The target is an EthD domain-containing protein from Actinomycetota.

Target sequence: MFKAVVLWERAPDADWYARHTELCKQVPGVTFRAGRILGSPAGKPDREQYAEFEFADRESFDRGMSSMEMGAAVEDGQTQGIPFHVYFVEVA

Starting nanobody sequence: QVQLQESGGGLVQPGGSLRLSCAASGRTISTDTVSWFRQAPGKEREFVATAYGRNGFTFYADSVQGRFTVSRDNAKNTVYLQMNSLKPEDTAVYYCAILRGRSPTDYYYYWGQGTQVTVSS

This is the structural model for those sequences.
Amino acid sequence: MFKAVVLWERAPDADWYARHTELCKQVPGVTFRAGRILGSPAGKPDREQYAEFEFADRESFDRGMSSMEMGAAVEDGQTQGIPFHVYFVEVA
Amino acid sequence: QVQLQESGGGLVQPGGSLRLSCAASGRTISTDTVSWFRQAPGKEREFVATAYGRNGFTFYADSVQGRFTVSRDNAKNTVYLQMNSLKPEDTAVYYCAILRGRSPTDYYYYWGQGTQVTVSS
């Protein structure tokens, strides 16, 4: 199982994020999940919004990540001026 | 009107290196998603690499991971594809493309003209 994990430095506006999520769900082969980061035992978290693009296998991950829909989702996310960080994950 | 022009292609021996350039005019591409594709004769165009938006994070096809690197020179309005450890199977016409939106749900690629890369002994 493969994922693109997205961590936002601040939480975007909730109504905007709901609309953004609809673009993220259009990525081929994706199970998309997102949520607010509730906190950290280490103190105030430096990330406030979580998202993940989950794919069943490497082939679907490559197809989803190379898709036009993925590009559109990233560009839409960038309109908010909030930095976000992307990690590619192979889940053992 | 946006125009994309690839350059830097040529004939190279296996194991060699080339750097392709994608120069844009008529539009600033510094925050655009810019992708590289390639097409060998008689085959469908295939994805090679992308540099997403202004964050500049990148994604590569498995067949080129570790050998190819995408970078930007925003002062020159140009995206590069550095190709190392070239193999005969990398032989193709290479195209750059920018992602364009007509609406929030309607996207298309705007394509460059292409540059030939030939990897042969």

All structures and outcomes here come from a structural model, so they are plausible predictions that no experiment has checked.

What does the swap L99T do to the starting design, our first incumbent? Numbered sequentially along the chain, the binder's Leu99 lies in CDR3, where it rests against the target's Met68 and Gly71.

Result: The design ranks far worse, and the model cannot place it reliably on the target. Threonine is shorter, more polar and branched near the backbone, so it probably makes a poor substitute for leucine on this nonpolar stretch of helix.

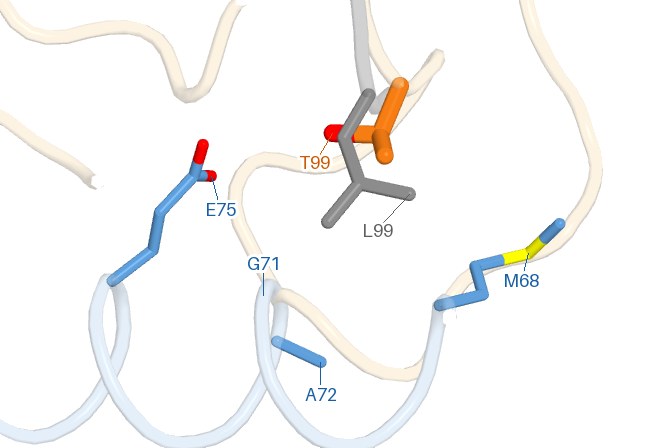
L99T, overlaid on the incumbent's pose near the target's Met68 and Gly71, with the old side chain gray, the new one orange and target residues blue. Each close-up shows one of several predicted models, with close polar atoms joined by dashes; only those that persist from model to model count as bonds in the text.

How do T33D and N55F fare together? The binder's Thr33, in CDR1, hydrogen-bonds to the target's Glu75 through both backbone and side chain. Asn55, in CDR2, only grazes the target's Gln78.

Result: The calculation strongly disfavors the pair and finds no dependable binding arrangement. Aspartate would put a negative charge beside Glu75, and phenylalanine adds considerable bulk, but either swap could be responsible.

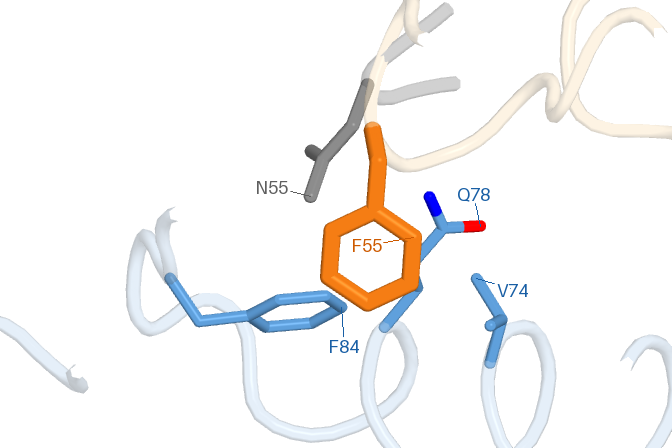
N55F, overlaid on the incumbent's pose beside the target's Val74, Gln78 and Phe84.

What about G101I? The binder's Gly101, in CDR3, has no side chain and no lasting contact with the target.

Result: This design ranks better and becomes the incumbent. Ile101 lies against the target's Ala72 and Glu75, and the binder's Tyr107 gains a contact with the target's Glu69. The added hydrocarbon probably covers helix surface that glycine left bare.

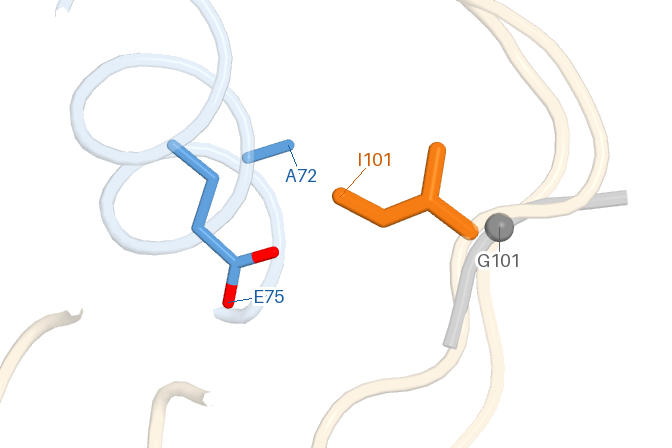
G101I with the target's Ala72 and Glu75.

What follows from combining G53D and R54H in CDR2? The binder's Gly53 just brushes the target's Gln78, while Arg54 hydrogen-bonds to that residue through its backbone.

Result: The design ranks far worse. Asp53 sits against Gln78 and hydrogen-bonds to it, but His54 has no persistent target contact. Replacing a flexible glycine may distort the loop, or histidine may fit badly. Either way, a new hydrogen bond does not guarantee a better design.

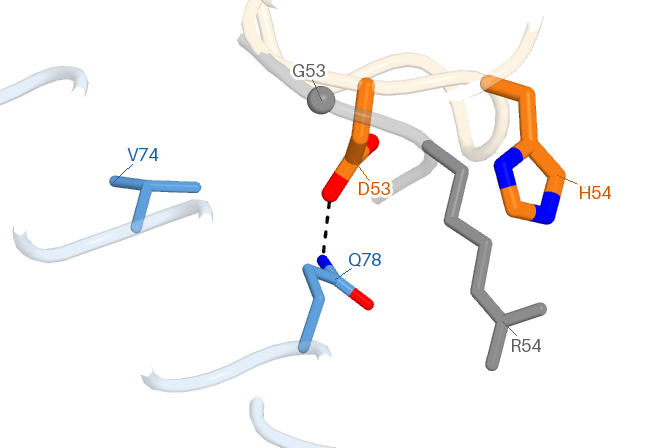
G53D and R54H near the target's Val74 and Gln78.

How does the calculation treat N55L? In the incumbent, the binder's Asn55 makes only glancing contact with the target's Gln78 and Phe84.

Result: It disfavors the swap. Leu55 lies more fully against both residues, so the contacts do not explain the drop. Asparagine may suit the shape or water exposure of this loop better than a hydrophobic residue does.

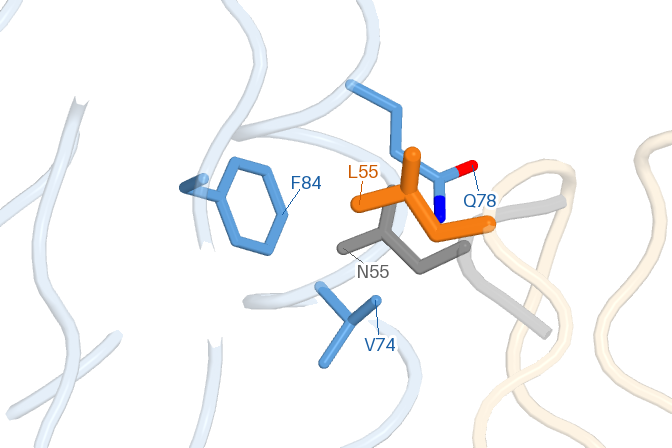
N55L beside the target's Val74, Gln78 and Phe84.

What happens when CDR3 takes both L99R and Y107S? The binder's Leu99 meets the target's Met68 and Gly71, and Tyr107 covers Met68, Glu69 and Ala72.

Result: The pair ranks worse. Arg99 touches Met68 and Ala72 and forms a salt bridge with Glu75, while Ser107 keeps only Met68. Elsewhere in the binder, Thr33 gains the target's Gly71 and Ile101 loses Ala72. The salt bridge may not repay the lost nonpolar cover, though the two swaps cannot be judged separately.

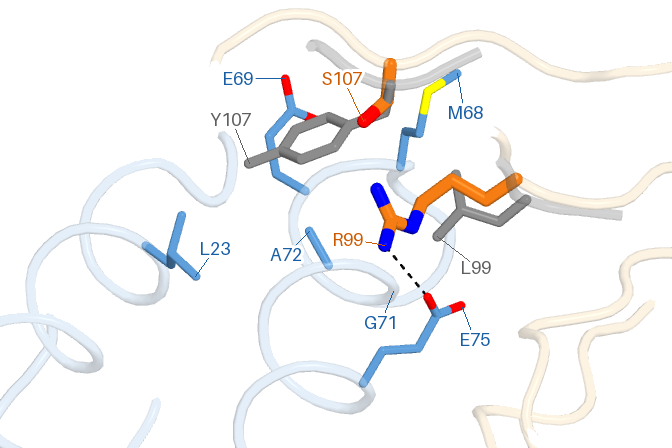
L99R and Y107S among the target's Met68, Glu69, Gly71, Ala72 and Glu75.

What is the effect of D32S? The binder's Asp32, in CDR1, sits close to the target's Glu75, and both carry a negative charge.

Result: The swap is favored, and this design takes over as incumbent. Ser32 hardly touches Glu75, so the gain likely comes from removing repulsion while keeping the side chain small.

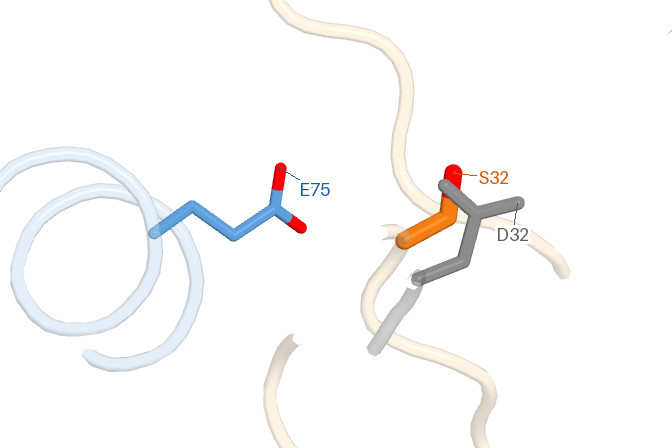
D32S next to the target's Glu75.

And S32Y, at the same position? The binder's Ser32 has only that faint contact with the target's Glu75.

Result: Tyrosine ranks far worse. It too only skims Glu75, while the binder's Phe57 trades the target's Phe84 for Phe88. The contacts offer little explanation, though the large ring may disturb the neighboring loops.

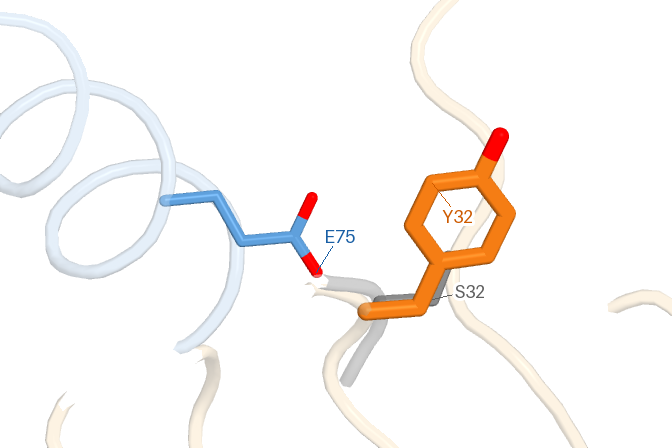
S32Y next to the target's Glu75.

How does L99W compare with the incumbent? It puts a broad aromatic ring where the binder's Leu99 meets the target's Met68 and Gly71.

Result: The design is heavily disfavored, and its position on the target becomes uncertain. With threonine also faring badly here, the site seems to select for shape as well as nonpolar character, and tryptophan is probably too large.

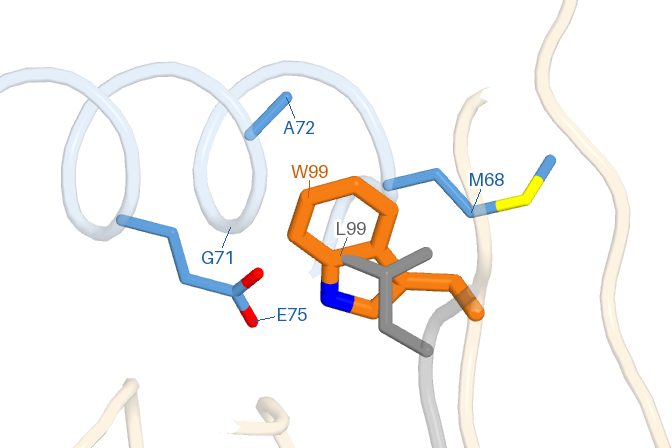
L99W with the target's Met68, Gly71, Ala72 and Glu75.

What does F59K bring? The binder's Phe59, in CDR2, nestles among the target's Phe61, Asp62, Met65 and Phe88.

Result: It ranks far worse, with no trustworthy placement. Lysine could in principle pair with Asp62, but the rest of this patch is hydrophobic and probably needs a flat, uncharged ring.

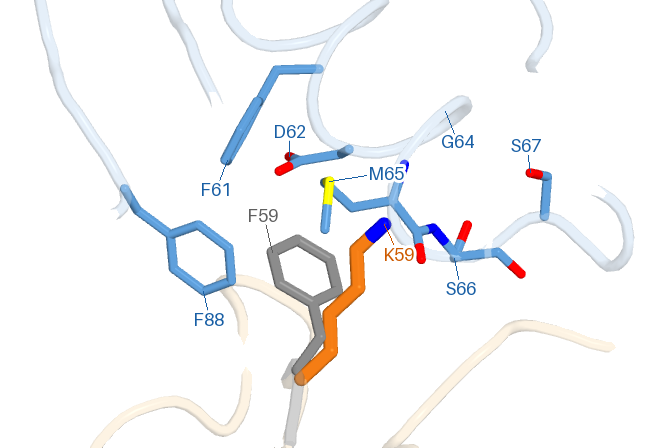
F59K, overlaid on the incumbent's pose among the target's Phe61, Asp62, Met65 and Phe88.

Where do F57M and T105G together leave the design? The binder's Phe57, in CDR2, lies against the target's Val74, Phe84 and Val86. Thr105, in CDR3, makes no sustained contact.

Result: The calculation favors the pair, making this the new incumbent. Met57 keeps Phe84 and Val86 but gives up Val74, Gly105 lightly touches the target's Gln26, and the binder's Leu99 now also reaches Ala72. Flexible methionine may settle well against the target's strands, or glycine may relax CDR3. Neither swap can take the credit alone.

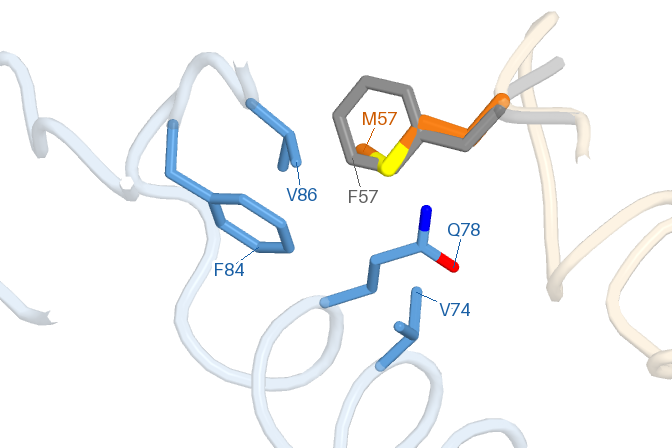
F57M with the target's Val74, Phe84 and Val86.

What comes of Y52Q? The binder's Tyr52, in CDR2, hydrogen-bonds to the backbone of the target's Met65 and lies against Met65, Met70, Gly71 and Val74.

Result: The design ranks far worse, and the model settles on no clear arrangement. Glutamine can form hydrogen bonds, but it probably cannot replace the ring in these nonpolar surroundings.

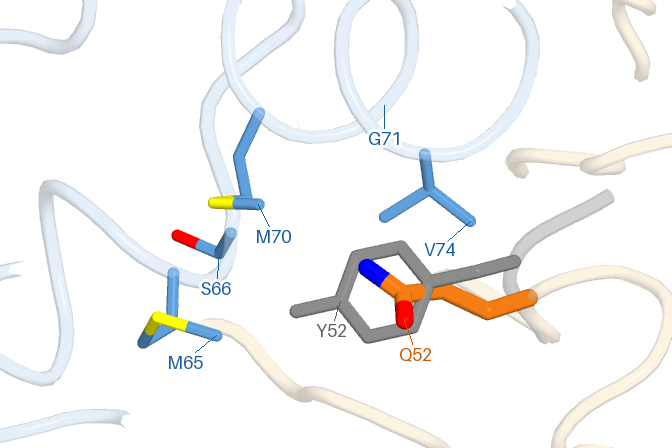
Y52Q among the target's Met65, Met70, Gly71 and Val74.

How about Y52V instead? This puts a small hydrophobic side chain where the binder's Tyr52 spans the target's Met65, Met70, Gly71 and Val74.

Result: Valine is also strongly disfavored, again without a reliable placement. It is short and has no side-chain group to bond with the Met65 backbone. Together, the two swaps suggest that the site uses tyrosine's combination of reach, ring and hydroxyl.

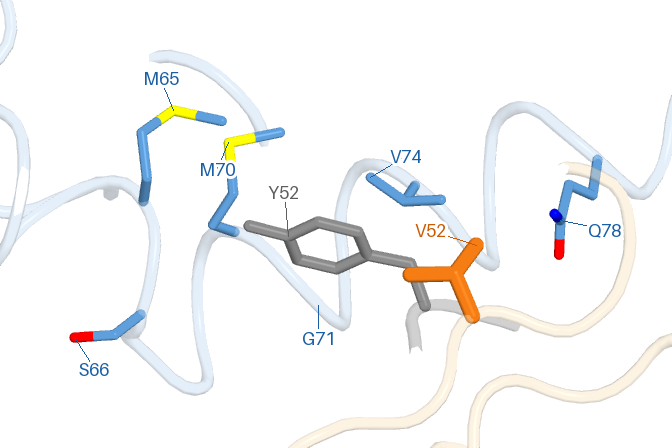
Y52V among the target's Met65, Met70, Gly71 and Val74.

How does F59V rank? It keeps the position nonpolar but shrinks the binder's Phe59, which contacts the target's Phe61, Asp62, Met65 and Phe88.

Result: It ranks far worse, and the binding geometry is left unresolved. Charge alone is therefore unlikely to be the whole story at this position. Like lysine, valine lacks the ring that appears to fill the patch.

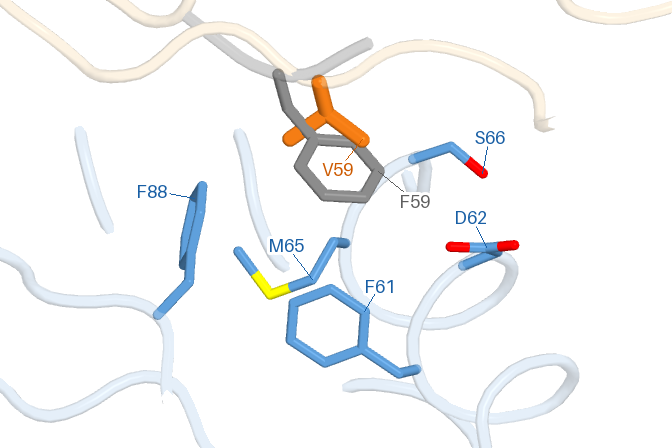
F59V with the target's Phe61, Asp62, Met65 and Phe88.

What does R54Q do? The binder's Arg54 hydrogen-bonds to the target's Gln78 through its backbone.

Result: The ranking is about the same, so the incumbent stays. Gln54 keeps the backbone bond and also leans against Gln78. Arginine's charge seems dispensable, although the earlier design with His54 and Asp53 shows that the bond does not survive every change to this loop.

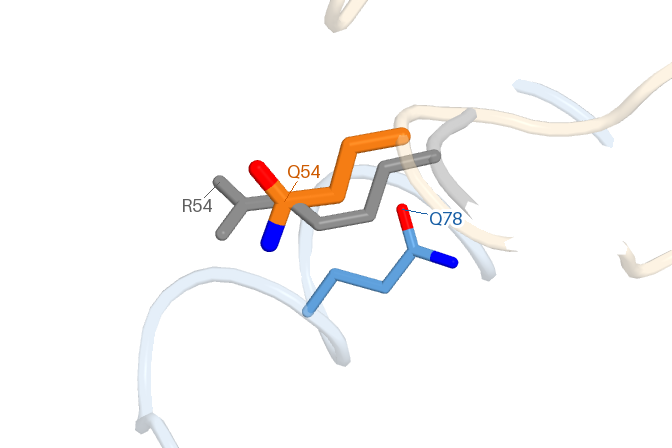
R54Q beside the target's Gln78.

What do L99S and Y108F do in combination? The binder's Leu99 now touches the target's Met68, Gly71 and Ala72, while Tyr108, also in CDR3, is at the fringe of Met68.

Result: The design is disfavored. Ser99 keeps only Met68, and Phe108 remains marginal. New hydrogen bonds link the binder's Thr33 to the target's Gly71 backbone and the binder's Tyr107 to the target's Gln26. Lost leucine contact is a plausible cause, though it is not isolated. The contacts do not show why the drop is milder than with threonine, which was tried on an earlier incumbent.

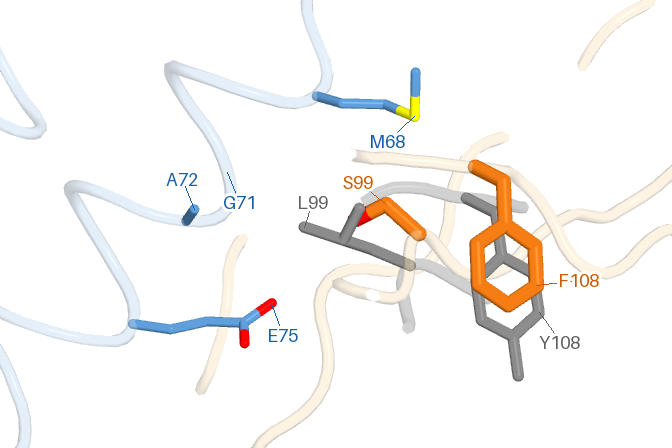
L99S and Y108F near the target's Met68, Gly71 and Ala72.

What is the outcome of pairing T33L with F59Y? The binder's Thr33 hydrogen-bonds to the target's Glu75, and Phe59 sits among Phe61, Asp62, Met65 and Phe88.

Result: The pair ranks far worse, and the model cannot position it with confidence. Leucine lacks threonine's hydroxyl, while tyrosine adds one to a largely hydrophobic patch. Either change, or both, could account for the loss.

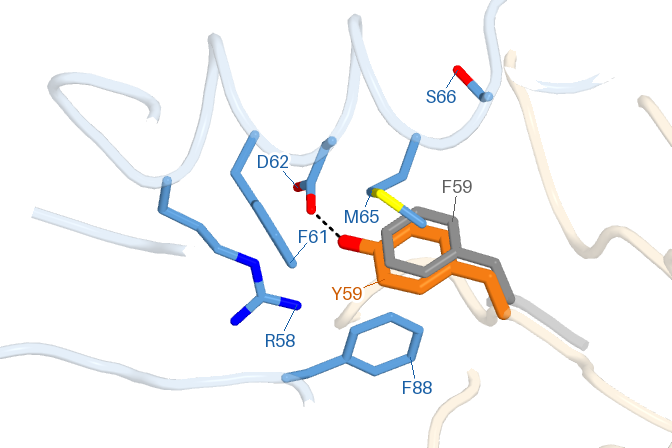
F59Y with the target's Phe61, Asp62, Met65 and Phe88.

What does Y109W change? The binder's Tyr109, in CDR3, rests on the target's Met68.

Result: The calculation shows no clear preference, and the incumbent is kept. Trp109 makes the same contact, suggesting that there is room for a larger ring but little more to gain from it.

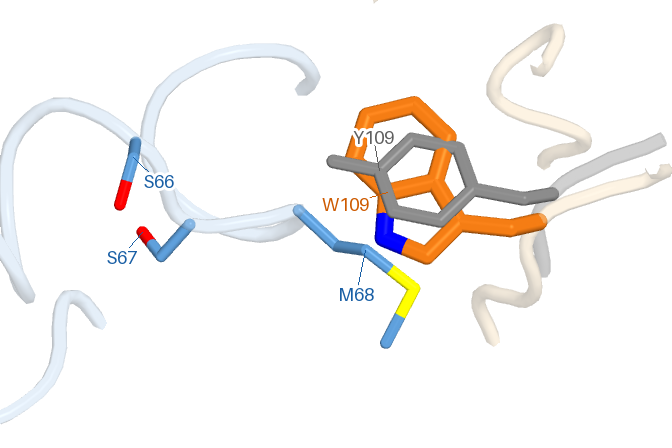
Y109W beside the target's Ser66, Ser67 and Met68.

The best design overall carries D32S, F57M, G101I and T105G. It ranks far better than the start, and its interface is predicted with confidence.

Final nanobody sequence: QVQLQESGGGLVQPGGSLRLSCAASGRTISTSTVSWFRQAPGKEREFVATAYGRNGMTFYADSVQGRFTVSRDNAKNTVYLQMNSLKPEDTAVYYCAILRIRSPGDYYYYWGQGTQVTVSS

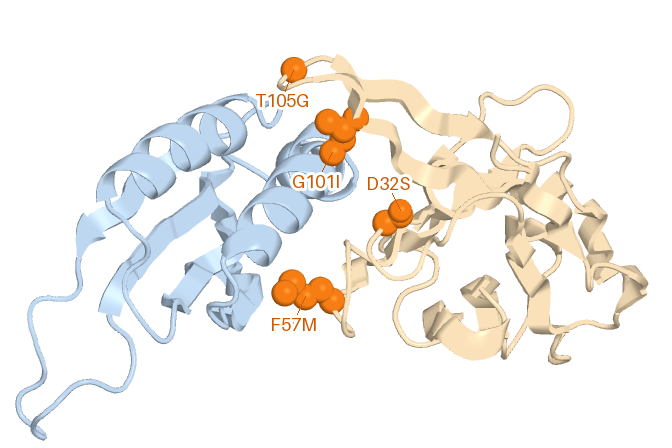
The whole final complex, with the target pale blue, the binder pale orange and the side chains that differ from the start as orange spheres.

The predictions favor a binder that covers the target's nonpolar helical surface and adjoining strands with closely fitted side chains. In CDR2, they favor Tyr52 against the target's Met65, Met70, Gly71 and Val74, and Phe59 against Phe61, Met65 and Phe88. The binder's Met57, favored together with Gly105, covers Phe84 and Val86. In CDR3, medium-sized aliphatic residues, Leu99 and Ile101, suit the target's Met68, Gly71 and Ala72, with Tyr107 alongside and either tyrosine or tryptophan at 109.

Around the target's Glu75, the predictions favor a small, neutral binder residue at 32, and the best design keeps Thr33 as a hydrogen-bond partner. Binder position 54 holds the target's Gln78 through its backbone with either arginine or glutamine. The framework adds Phe47 against the target's Ser66 and a salt bridge from the binder's Asp62 to the target's Arg58, though neither was varied.

The predictions argue against removing the binder's rings at 52 and 59, replacing Leu99 with polar or oversized residues, putting negative charge or bulk at 32, and making 55 hydrophobic. Added hydrogen bonds and salt bridges did not rescue the designs that gave up nonpolar cover on the helix.